Substitutions in an antibody Fv against a DUF1971 domain-containing protein from Pseudovibrio japonicus

The target is a DUF1971 domain-containing protein from the bacterium Pseudovibrio japonicus; the sequence used may be one domain of it.

Target sequence: MPLLDLKLPDGVVKYSTTKEFSEGSFPKALERDHSTKPGVWGVLCVTSGSVVFHDVKLNETREIQTGEKQVILPETLHSARASKDARFFVEFYSANQEQPKGAAEEGA

The site combines an apolar patch with a charged surround. Phe21, Phe26, Pro27, Ala29, Leu30, Val90 and Phe92 of the target supply the apolar part, drawn from strands, helices and loops. Around them lie basic residues (Lys19, Arg32, Lys37) and acidic ones (Asp33, Glu105).

The binder is an antibody Fv. The prefix H: marks its heavy chain and L: its light chain, and residues are numbered sequentially along each chain.

Starting design: VH: EVQLVESGGGLVKPGGSLKLSCAASGFTYDNDPMSWVRQTPEKRLEWVAMIIEAFFLEYYPDSVKGRFTISRDNAKNTLYLQMSSLRSEDTAMYYCAREVNSEDKVYWGQGTLVTVSS VL: DIQMTQSPASQSASLGESVTITCLASQTINDDLAWYQQKPGKSPQLLIYAADNLADGVPSRFSGSGSGTKFSFKISSLQAEDFVSYYCQQYGTIVYTFGGGTKLEIK

Folding the sequences together gives this model.
Amino acid sequence: MPLLDLKLPDGVVKYSTTKEFSEGSFPKALERDHSTKPGVWGVLCVTSGSVVFHDVKLNETREIQTGEKQVILPETLHSARASKDARFFVEFYSANQEQPKGAAEEGA
Amino acid sequence: EVQLVESGGGLVKPGGSLKLSCAASGFTYDNDPMSWVRQTPEKRLEWVAMIIEAFFLEYYPDSVKGRFTISRDNAKNTLYLQMSSLRSEDTAMYYCAREVNSEDKVYWGQGTLVTVSS
Amino acid sequence: DIQMTQSPASQSASLGESVTITCLASQTINDDLAWYQQKPGKSPQLLIYAADNLADGVPSRFSGSGSGTKFSFKISSLQAEDFVSYYCQQYGTIVYTFGGGTKLEIK
């Protein structure tokens, strides 16, 4: 399944948004393969430049351009690498039955 | 300037619990990883926990998964390591560490000693 | 997890000599390798990041090289303060691992 075709499932709601990152402020650890918690979807939102996103399970890579978004599946290994002029942020979504750990402390 | 000061180490019996603290200063909320790293009496270094608070991510090696929990109190700018079901092989000097990706630097505290012995 | 095999475990040398320490990764980590120095009673101190970049304030007698799975660390013209322990550390994956360390002893 192409990364472009991924979408949020019905019934998830946004519970947090990161601050905006640049290439220099994005944690280098997340440029390597990592995963999110069970039941947590992300949406990578690029506001300037581009971000190269790779999903290990799908074995798919997409360069996300300014103004585009990418759904990030829970539990799957993925990585992101930003261009020097990139600006981007991540929204987090879950089912509204229970908030993931740390959600109450995020001021987004 | 970043400063990291660990505390909470001590002597504990096998099967016991202990909570370590790392008081952090010189930075505010950020996206950089914070970690706990231990050094055994044999001088082996082992990473044991990482938190990336802005992304709600926590990572552990298999050796401590299910027994150790990393957390952070942003209001106090303090990192924690909750250790349970402690074993003799958990005896080590425990350091907290912070990666600063924009500067390609890693800051370390001075460590706190945990001894797990009968 | 990525295993880091560091050799030698110990090395004797004289002042002014050069030494080389190696680390082998069990899978490629590109250039995501750090070298640390640790003096007795102190926490580790970063010397080299990204395989071959000297950290700020580190003397030029220290150098690193390699990529992929094989990495080398060299100290040229050994000084008295260099006879301490050294560790490699991979950060090519989120699960960081260290080499077993090398203790450098004066001959």
């Amino acid at each position: 399944m192409p990364l472009l075709d991924l979408k949020l499932p019905d019934g998830v709601v946004k519970y947090s948004t990161t601050k905006e990152f640049s290439e220099g402020s994005f944690p280098k650890a997340l440029e390597r393969d990592h995963s999110t918690k069970p039941g947590v979807w992300g949406v990578l939102c690029v506001t300037s430049g581009s971000v190269v996103f790779h999903d290990v399970k799908l074995n798919e890579t997409r360069e996300i351009q300014t103004g585009e978004k990418q759904v990030i599946l829970p539990e799957t290994l993925h990585s992101a690498r930003a261009s020097k002029d990139a600006r981007f942020f991540v929204e987090f979504y879950s089912a509204n039955q229970e908030q993931p750990k740390g959600a109450a402390e995020e001021g987004a | 300037e970043v400063q990291l000061v660990e505390s909470g180490g001590g002597l504990v019996k096998p099967g016991g619990s202990l909570k370590l603290s790392c008081a952090a200063s010189g930075f505010t909320y950020d996206n950089d990883p914070m970690s706990w790293v231990r050094q055994t009496p044999e001088k082996r270094l082992e990473w044991v926990a990482m938190i990336i608070e802005a992304f709600f991510l926590e990572y552990y090696p298999d050796s401590v998964k299910g027994r150790f929990t990393i957390s952070r109190d942003n209001a106090k700018n303090t990192l924690y390591l909750q250790m349970s079901s402690l074993r003799s092989e958990d005896t080590a000097m425990y350091y907290c560490a912070r990666e600063v990706n924009s500067e390609d630097k890693v800051y370390w505290g001075q460590g706190t000693l945990v001894t797990v012995s009968s | 997890d990525i295993q880091m095999t560091q050799s030698p475990a110990s090395q004797s040398a004289s002042l002014g000599e050069s030494v080389t320490i190696t680390c082998l990764a069990s899978q490629t980590i590109n250039d995501d390798l750090a070298w640390y120095q640790q003096k007795p009673g102190k926490s580790p101190q970063l010397l080299i990041y990204a395989a071959d970049n000297l950290a700020d304030g580190v003397p030029s007698r220290f150098s690193g090289s390699g990529s992929g799975t094989k990495f080398s660390f060299k100290i040229s013209s050994l000084q008295a303060e260099d006879f301490v322990s050294y560790y490699c550390q991979q950060y090519g994956t989120i699960v960081y691992t260290f080499g077993g360390g090398t203790k450098l002893e004066i001959k």

In the starting model, the second heavy-chain loop (CDR-H2) supplies much of the contact. H:Phe55 lies against target Phe21, Phe26, Pro27, Leu30, Val90 and Phe92, and H:Ile52 meets Pro27 and Leu30. H:Asn31 and H:Pro33 in CDR-H1 touch Pro27, while L:Asp32 and L:Ile94 approach Arg32 and Ala29 from the light chain. Every structure here is a computed model, and every statement about binding is a prediction derived from the modelled interface; nothing has been measured. Each trial is compared with the incumbent, the best design so far.

1. The first trial is H:E53Q/H:N101P. H:Glu53, in CDR-H2, has no lasting contact with the target. H:Asn101, in CDR-H3, hydrogen-bonds through its side chain to the backbone of target Phe26 and Lys28 and lies against Pro27 and Lys28. The double variant is predicted to improve binding and becomes the incumbent. H:Gln53 still touches nothing steadily, and H:Pro101 only grazes Gly24, Ser25, Phe26 and Pro27. Elsewhere, H:Glu58 gains a salt bridge with target Lys37, while H:Tyr59 loses its hydrogen bond to the backbone of Ser35. The new charge pairing may help to offset the lost hydrogen bonds, but the trial cannot separate the two substitutions.

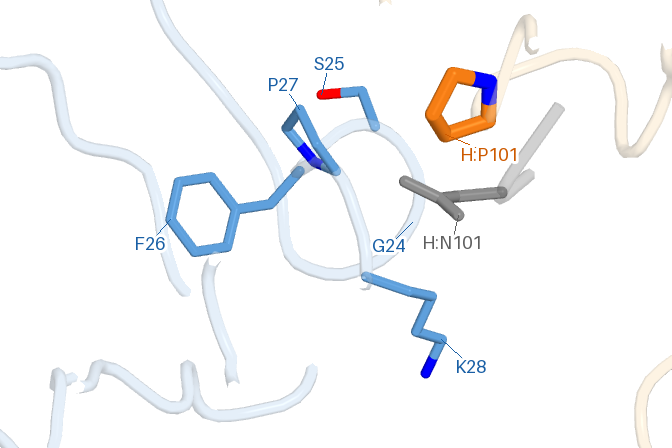
H:N101P, with the old side chain in gray, the new one in orange and target residues Gly24, Ser25, Phe26, Pro27 and Lys28 in blue. In every panel, a dashed line is a polar contact in that particular model; a bond that most other predictions lack is treated as absent in the text.

2. The next trial, H:F55L/H:L57T, alters two CDR-H2 positions. H:Phe55 rests on target Thr18, Phe21, Phe26, Leu30, Val90 and Phe92; H:Leu57 lies against His34. The variant ranks worse, and the incumbent stays. The model places neither new side chain reliably, so their contacts cannot be read. Leucine lacks the aromatic ring and threonine is more polar than leucine; either change could weaken apolar packing, and the pair does not show which matters more.

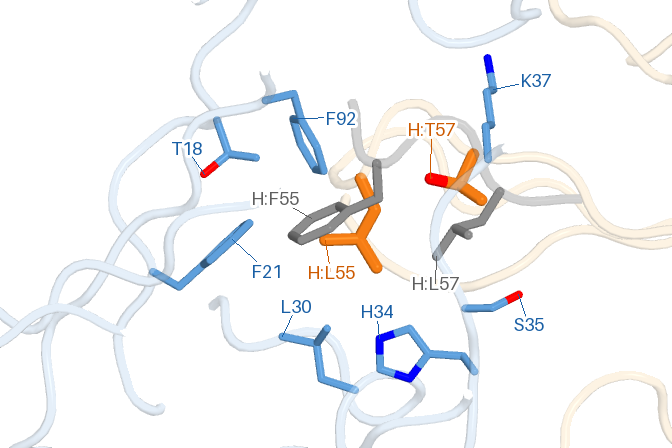
H:F55L and H:L57T, with target residues Thr18, Phe21, Leu30, His34, Ser35, Lys37 and Phe92.

3. Trial 3 is H:L57S alone, again replacing the leucine that packs against target His34. The variant is less likely to bind, by the model, and is not carried forward. H:Ser57 has no dependable placement. A probable reason is that serine is small and polar, and so gives up the apolar surface that leucine offers.

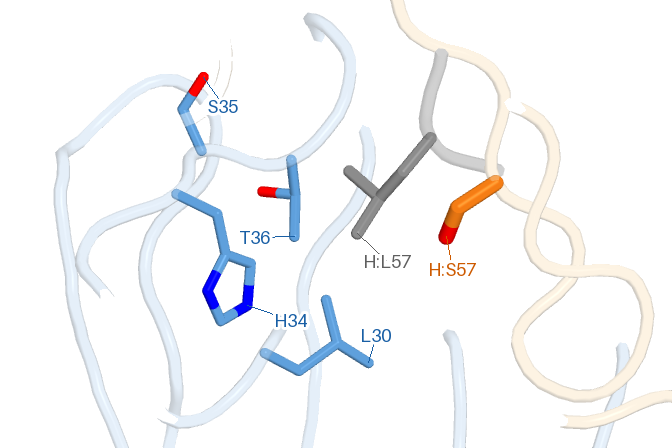
H:L57S, with target residues Leu30, His34, Ser35 and Thr36.

4. Trial 4 turns to the light chain with L:T93S, in CDR-L3. L:Thr93 makes only slight contact with target Arg32. Predicted affinity is essentially unchanged, and the incumbent is retained. L:Ser93 touches Arg32 just as lightly. The two side chains both carry a hydroxyl and differ by one methyl group, which probably matters little at so marginal a contact.

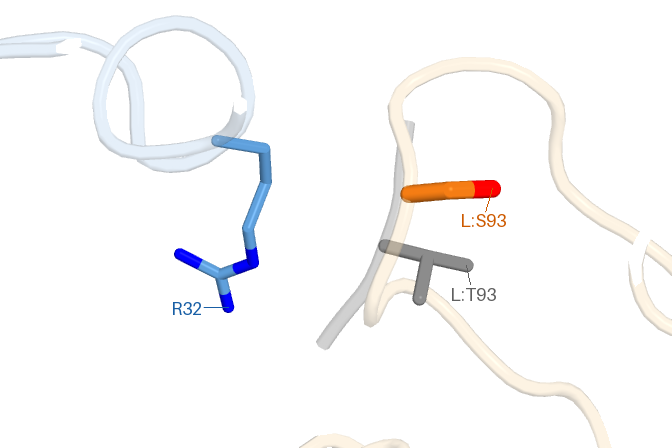
L:T93S, with target residue Arg32.

5. Trial 5 is H:N31S, in CDR-H1, where H:Asn31 packs against target Phe21. Predicted affinity is far higher, and the variant becomes the incumbent. H:Ser31 keeps the contact with Phe21, and H:Pro101 now packs against Pro27. Serine places a smaller polar group beside the aromatic ring than asparagine does, which may suit this spot, though the contacts alone do not account for so large a gain.

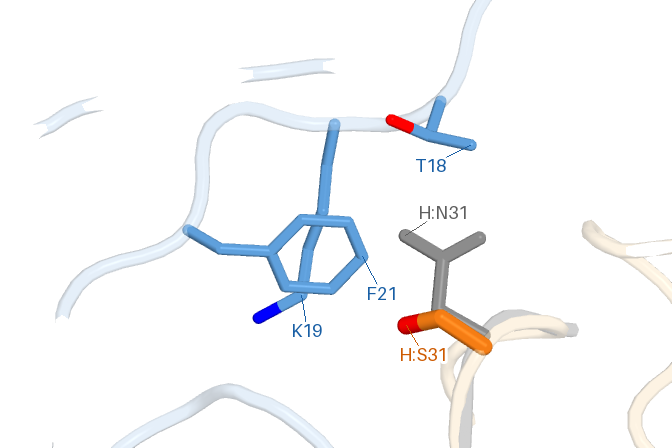
H:N31S, with target residues Thr18, Lys19 and Phe21.

6. In trial 6, H:I52T replaces a CDR-H2 isoleucine that packs on target Leu30. The variant is expected to be a much weaker binder, so the incumbent stands. H:Thr52 is not placed with any confidence. Threonine puts a hydroxyl where isoleucine has only hydrocarbon, a likely handicap beside an apolar leucine.

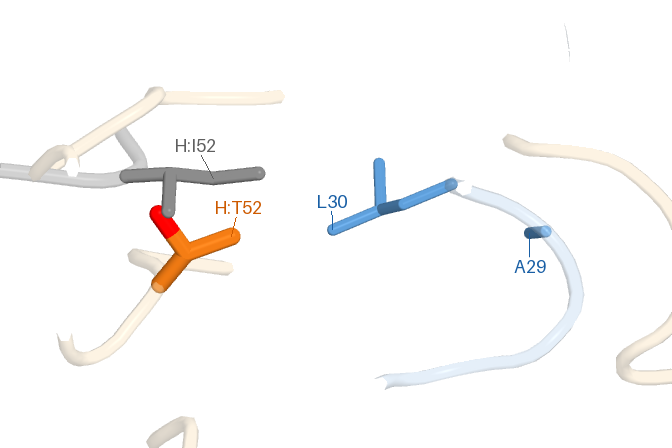
H:I52T, with target residues Ala29 and Leu30.

7. Trial 7 is L:D32E, in CDR-L1. L:Asp32 forms a salt bridge with target Arg32. The substitution is predicted to impair binding and is set aside. L:Glu32 retains the salt bridge, but its negative charge now also sits close to that of target Glu31. This repulsion, brought within range by a longer side chain, is a plausible cause.

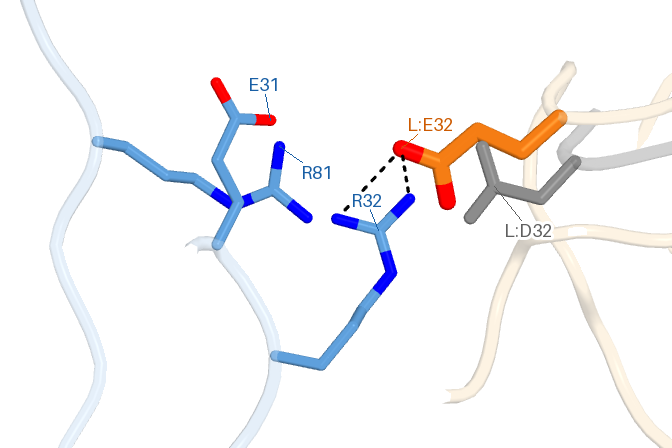
L:D32E, with target residues Glu31, Arg32 and Arg81.

8. Trial 8 returns to CDR-H1 with H:S31E, at the serine that packs against target Phe21. The variant ranks worse than the incumbent, which is kept. Yet H:Glu31 makes more contacts: its side chain hydrogen-bonds to the backbone of Lys19, and it packs on both Lys19 and Phe21. The added contacts therefore do not explain the result; the cost of placing a larger, charged group beside Phe21 may outweigh them.

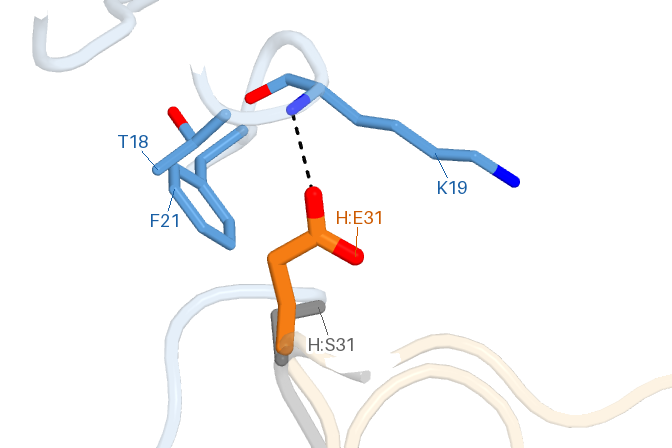
H:S31E, with target residues Thr18, Lys19 and Phe21.

9. Trial 9 is H:F55V/L:I94L. H:Phe55 still spans target Thr18, Phe21, Phe26, Leu30, Val90 and Phe92, and L:Ile94, in CDR-L3, packs on Ala29. The pair is expected to be a weaker binder, and the incumbent remains. H:Val55 reaches only Leu30 and Phe92, L:Leu94 keeps Ala29, and the modelled pose shifts. Valine's smaller side chain could explain the lost contacts at position 55, but the share of each substitution in the outcome is unresolved.

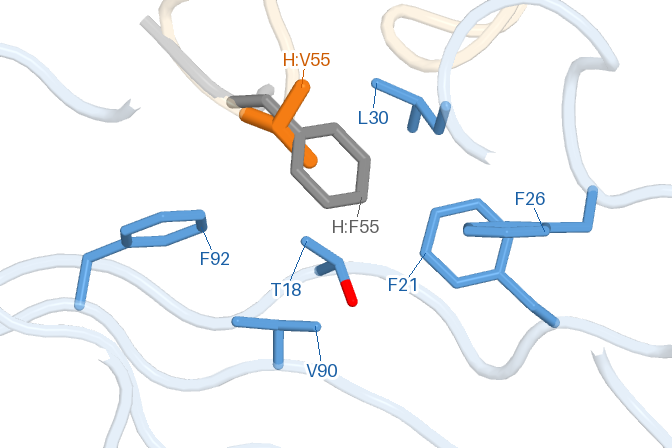
H:F55V, with target residues Thr18, Phe21, Phe26, Leu30, Val90 and Phe92.

10. Trial 10 is H:L57Y. In the current incumbent, H:Leu57 makes only light contact with target Leu30, His34 and Ser35. Predicted affinity is lower, and the variant is dropped. H:Tyr57 packs more fully on Leu30 and His34, and H:Ile52 gains contact with Pro27, so the contacts do not account for the loss. Tyrosine's bulk may simply be more than this position accommodates well.

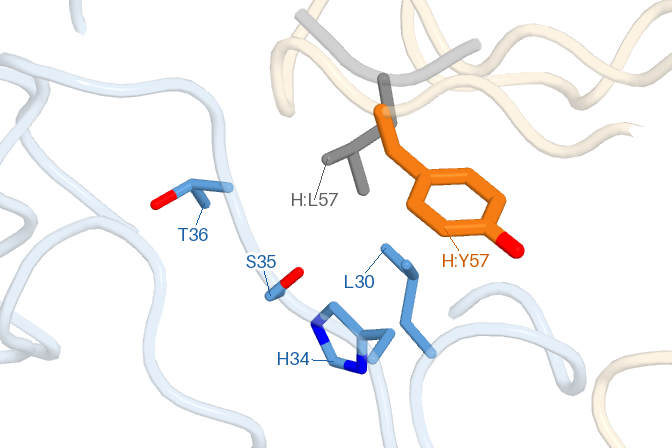
H:L57Y, with target residues Leu30, His34, Ser35 and Thr36.

11. Trial 11 is H:Y29F/H:F55L. H:Tyr29, in CDR-H1, packs on target Lys19; H:Phe55 holds its six contacts with Thr18, Phe21, Phe26, Leu30, Val90 and Phe92. The double variant ranks far worse, leaving the incumbent in place. Neither new side chain is positioned reliably. Loss of the ring at position 55 is a reasonable suspect, but this trial does not isolate it from the change at position 29.

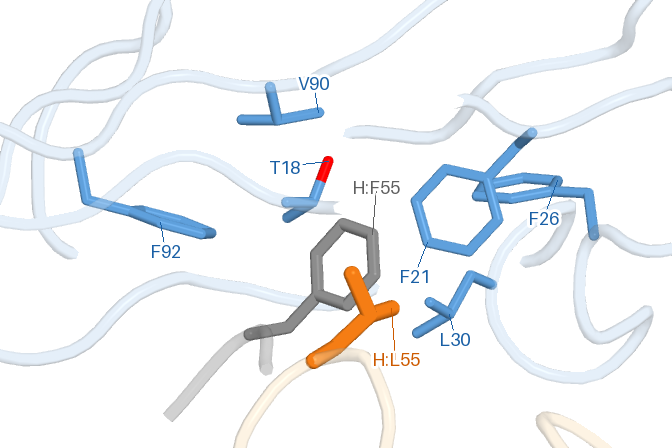
H:F55L, with target residues Thr18, Phe21, Phe26, Leu30, Val90 and Phe92.

12. Trial 12 is H:Y29T alone, at the tyrosine that packs on target Lys19. The model ranks the variant about level with the incumbent, which is retained. H:Thr29 only skims Lys19, while H:Met50 gains contact with Ala29. The aromatic contact with Lys19 thus appears to contribute little to predicted binding.

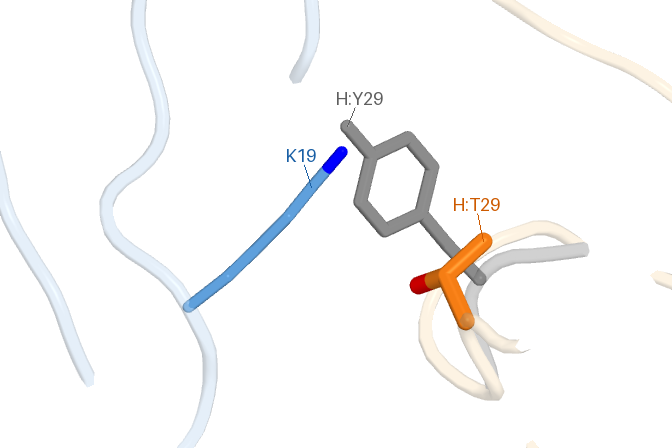
H:Y29T, with target residue Lys19.

13. Trial 13 is H:F55Y, a single substitution at the phenylalanine that contacts target Thr18, Phe21, Phe26, Leu30, Val90 and Phe92. The variant is much less likely to bind, by the model, and is rejected. H:Tyr55 has no trustworthy placement. Tyrosine keeps the ring but adds a hydroxyl, and that polar group is probably unwelcome among mostly apolar neighbours.

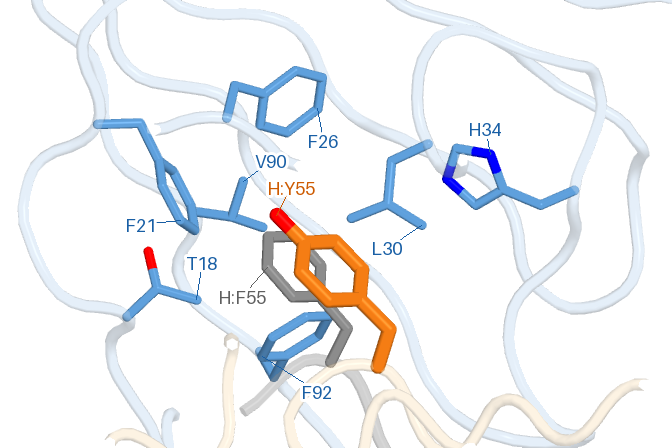
H:F55Y, with target residues Thr18, Phe21, Phe26, Leu30, His34, Val90 and Phe92.

14. Trial 14 is L:G92A, in CDR-L3, where L:Gly92 makes slight contact with target Arg32. Binding is predicted to be weaker, and the incumbent holds. L:Ala92 touches Arg32 just as slightly, but the modelled pose shifts. The direct contacts give no explanation; the added methyl group may disturb the loop.

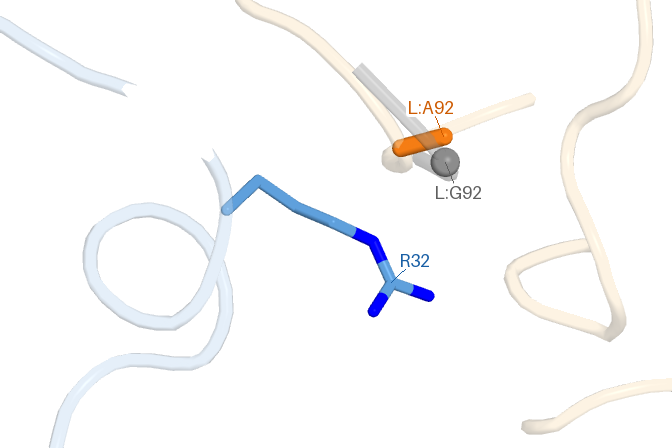
L:G92A, with target residue Arg32.

15. Trial 15 is H:L57V, at the leucine that lightly touches target Leu30, His34 and Ser35. The variant ranks better and becomes the incumbent. H:Val57 makes the same light contacts. Nearby, H:Phe56 gains a backbone-to-backbone hydrogen bond with Lys37 and contact with Val40 but loses Ser16, and H:Glu58 packs on Lys37. Valine remains apolar while taking up less room than leucine, which may suit this position.

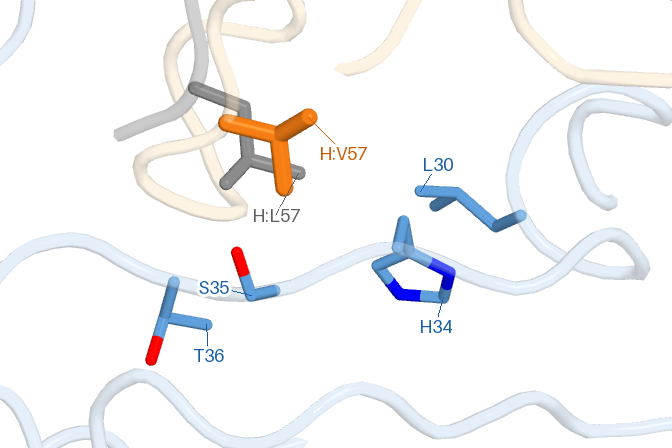
H:L57V, with target residues Leu30, His34, Ser35 and Thr36.

The series ends here, and the design from trial 15 is the overall best. It carries H:E53Q, H:N101P, H:N31S and H:L57V, and its predicted affinity is far higher than that of the starting design.

Final design: VH: EVQLVESGGGLVKPGGSLKLSCAASGFTYDSDPMSWVRQTPEKRLEWVAMIIQAFFVEYYPDSVKGRFTISRDNAKNTLYLQMSSLRSEDTAMYYCAREVPSEDKVYWGQGTLVTVSS VL: DIQMTQSPASQSASLGESVTITCLASQTINDDLAWYQQKPGKSPQLLIYAADNLADGVPSRFSGSGSGTKFSFKISSLQAEDFVSYYCQQYGTIVYTFGGGTKLEIK

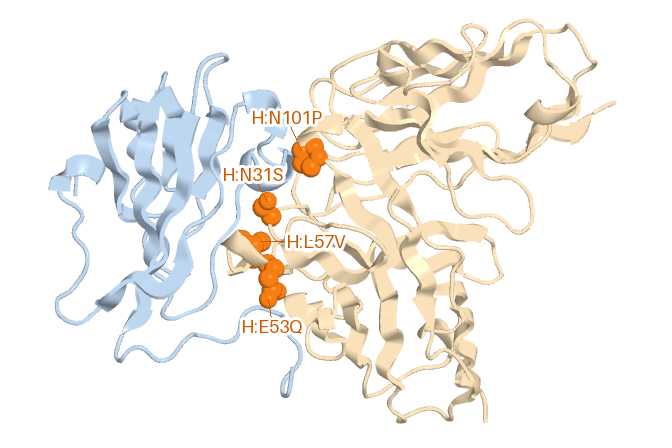
The whole final complex, with the target in pale blue, the binder in pale orange and the side chains that differ from the start as orange spheres.

What this target wants from a binder, as far as the predictions show, is an apolar core with well-placed charges around it. At H:55 they favor phenylalanine, which reaches target Phe21, Phe26, Leu30, Val90 and Phe92. Tyrosine alone is strongly disfavored there; leucine and valine appear only in losing pairs, so the case against them is less certain. At H:52 the predictions favor isoleucine against Leu30, and threonine is best avoided.

H:57 favors a modest apolar side chain: valine ranks above leucine, while serine and tyrosine rank below it. At H:31, beside Phe21, small serine is preferred to asparagine and to glutamate, even though glutamate makes more contacts. H:29 tolerates threonine in place of tyrosine.

Around the core, charge should be matched with care. L:Asp32 pairs with target Arg32, and the longer glutamate is disfavored, perhaps because it also nears Glu31. In the final model H:Glu58 pairs with Lys37 and H:Lys19 with Glu105, though no trial tests either residue directly. The predictions also favor keeping glycine at L:92, while L:93 accepts threonine or serine. Proline at H:101 belongs to a favorable pair with H:E53Q, so its own value remains open.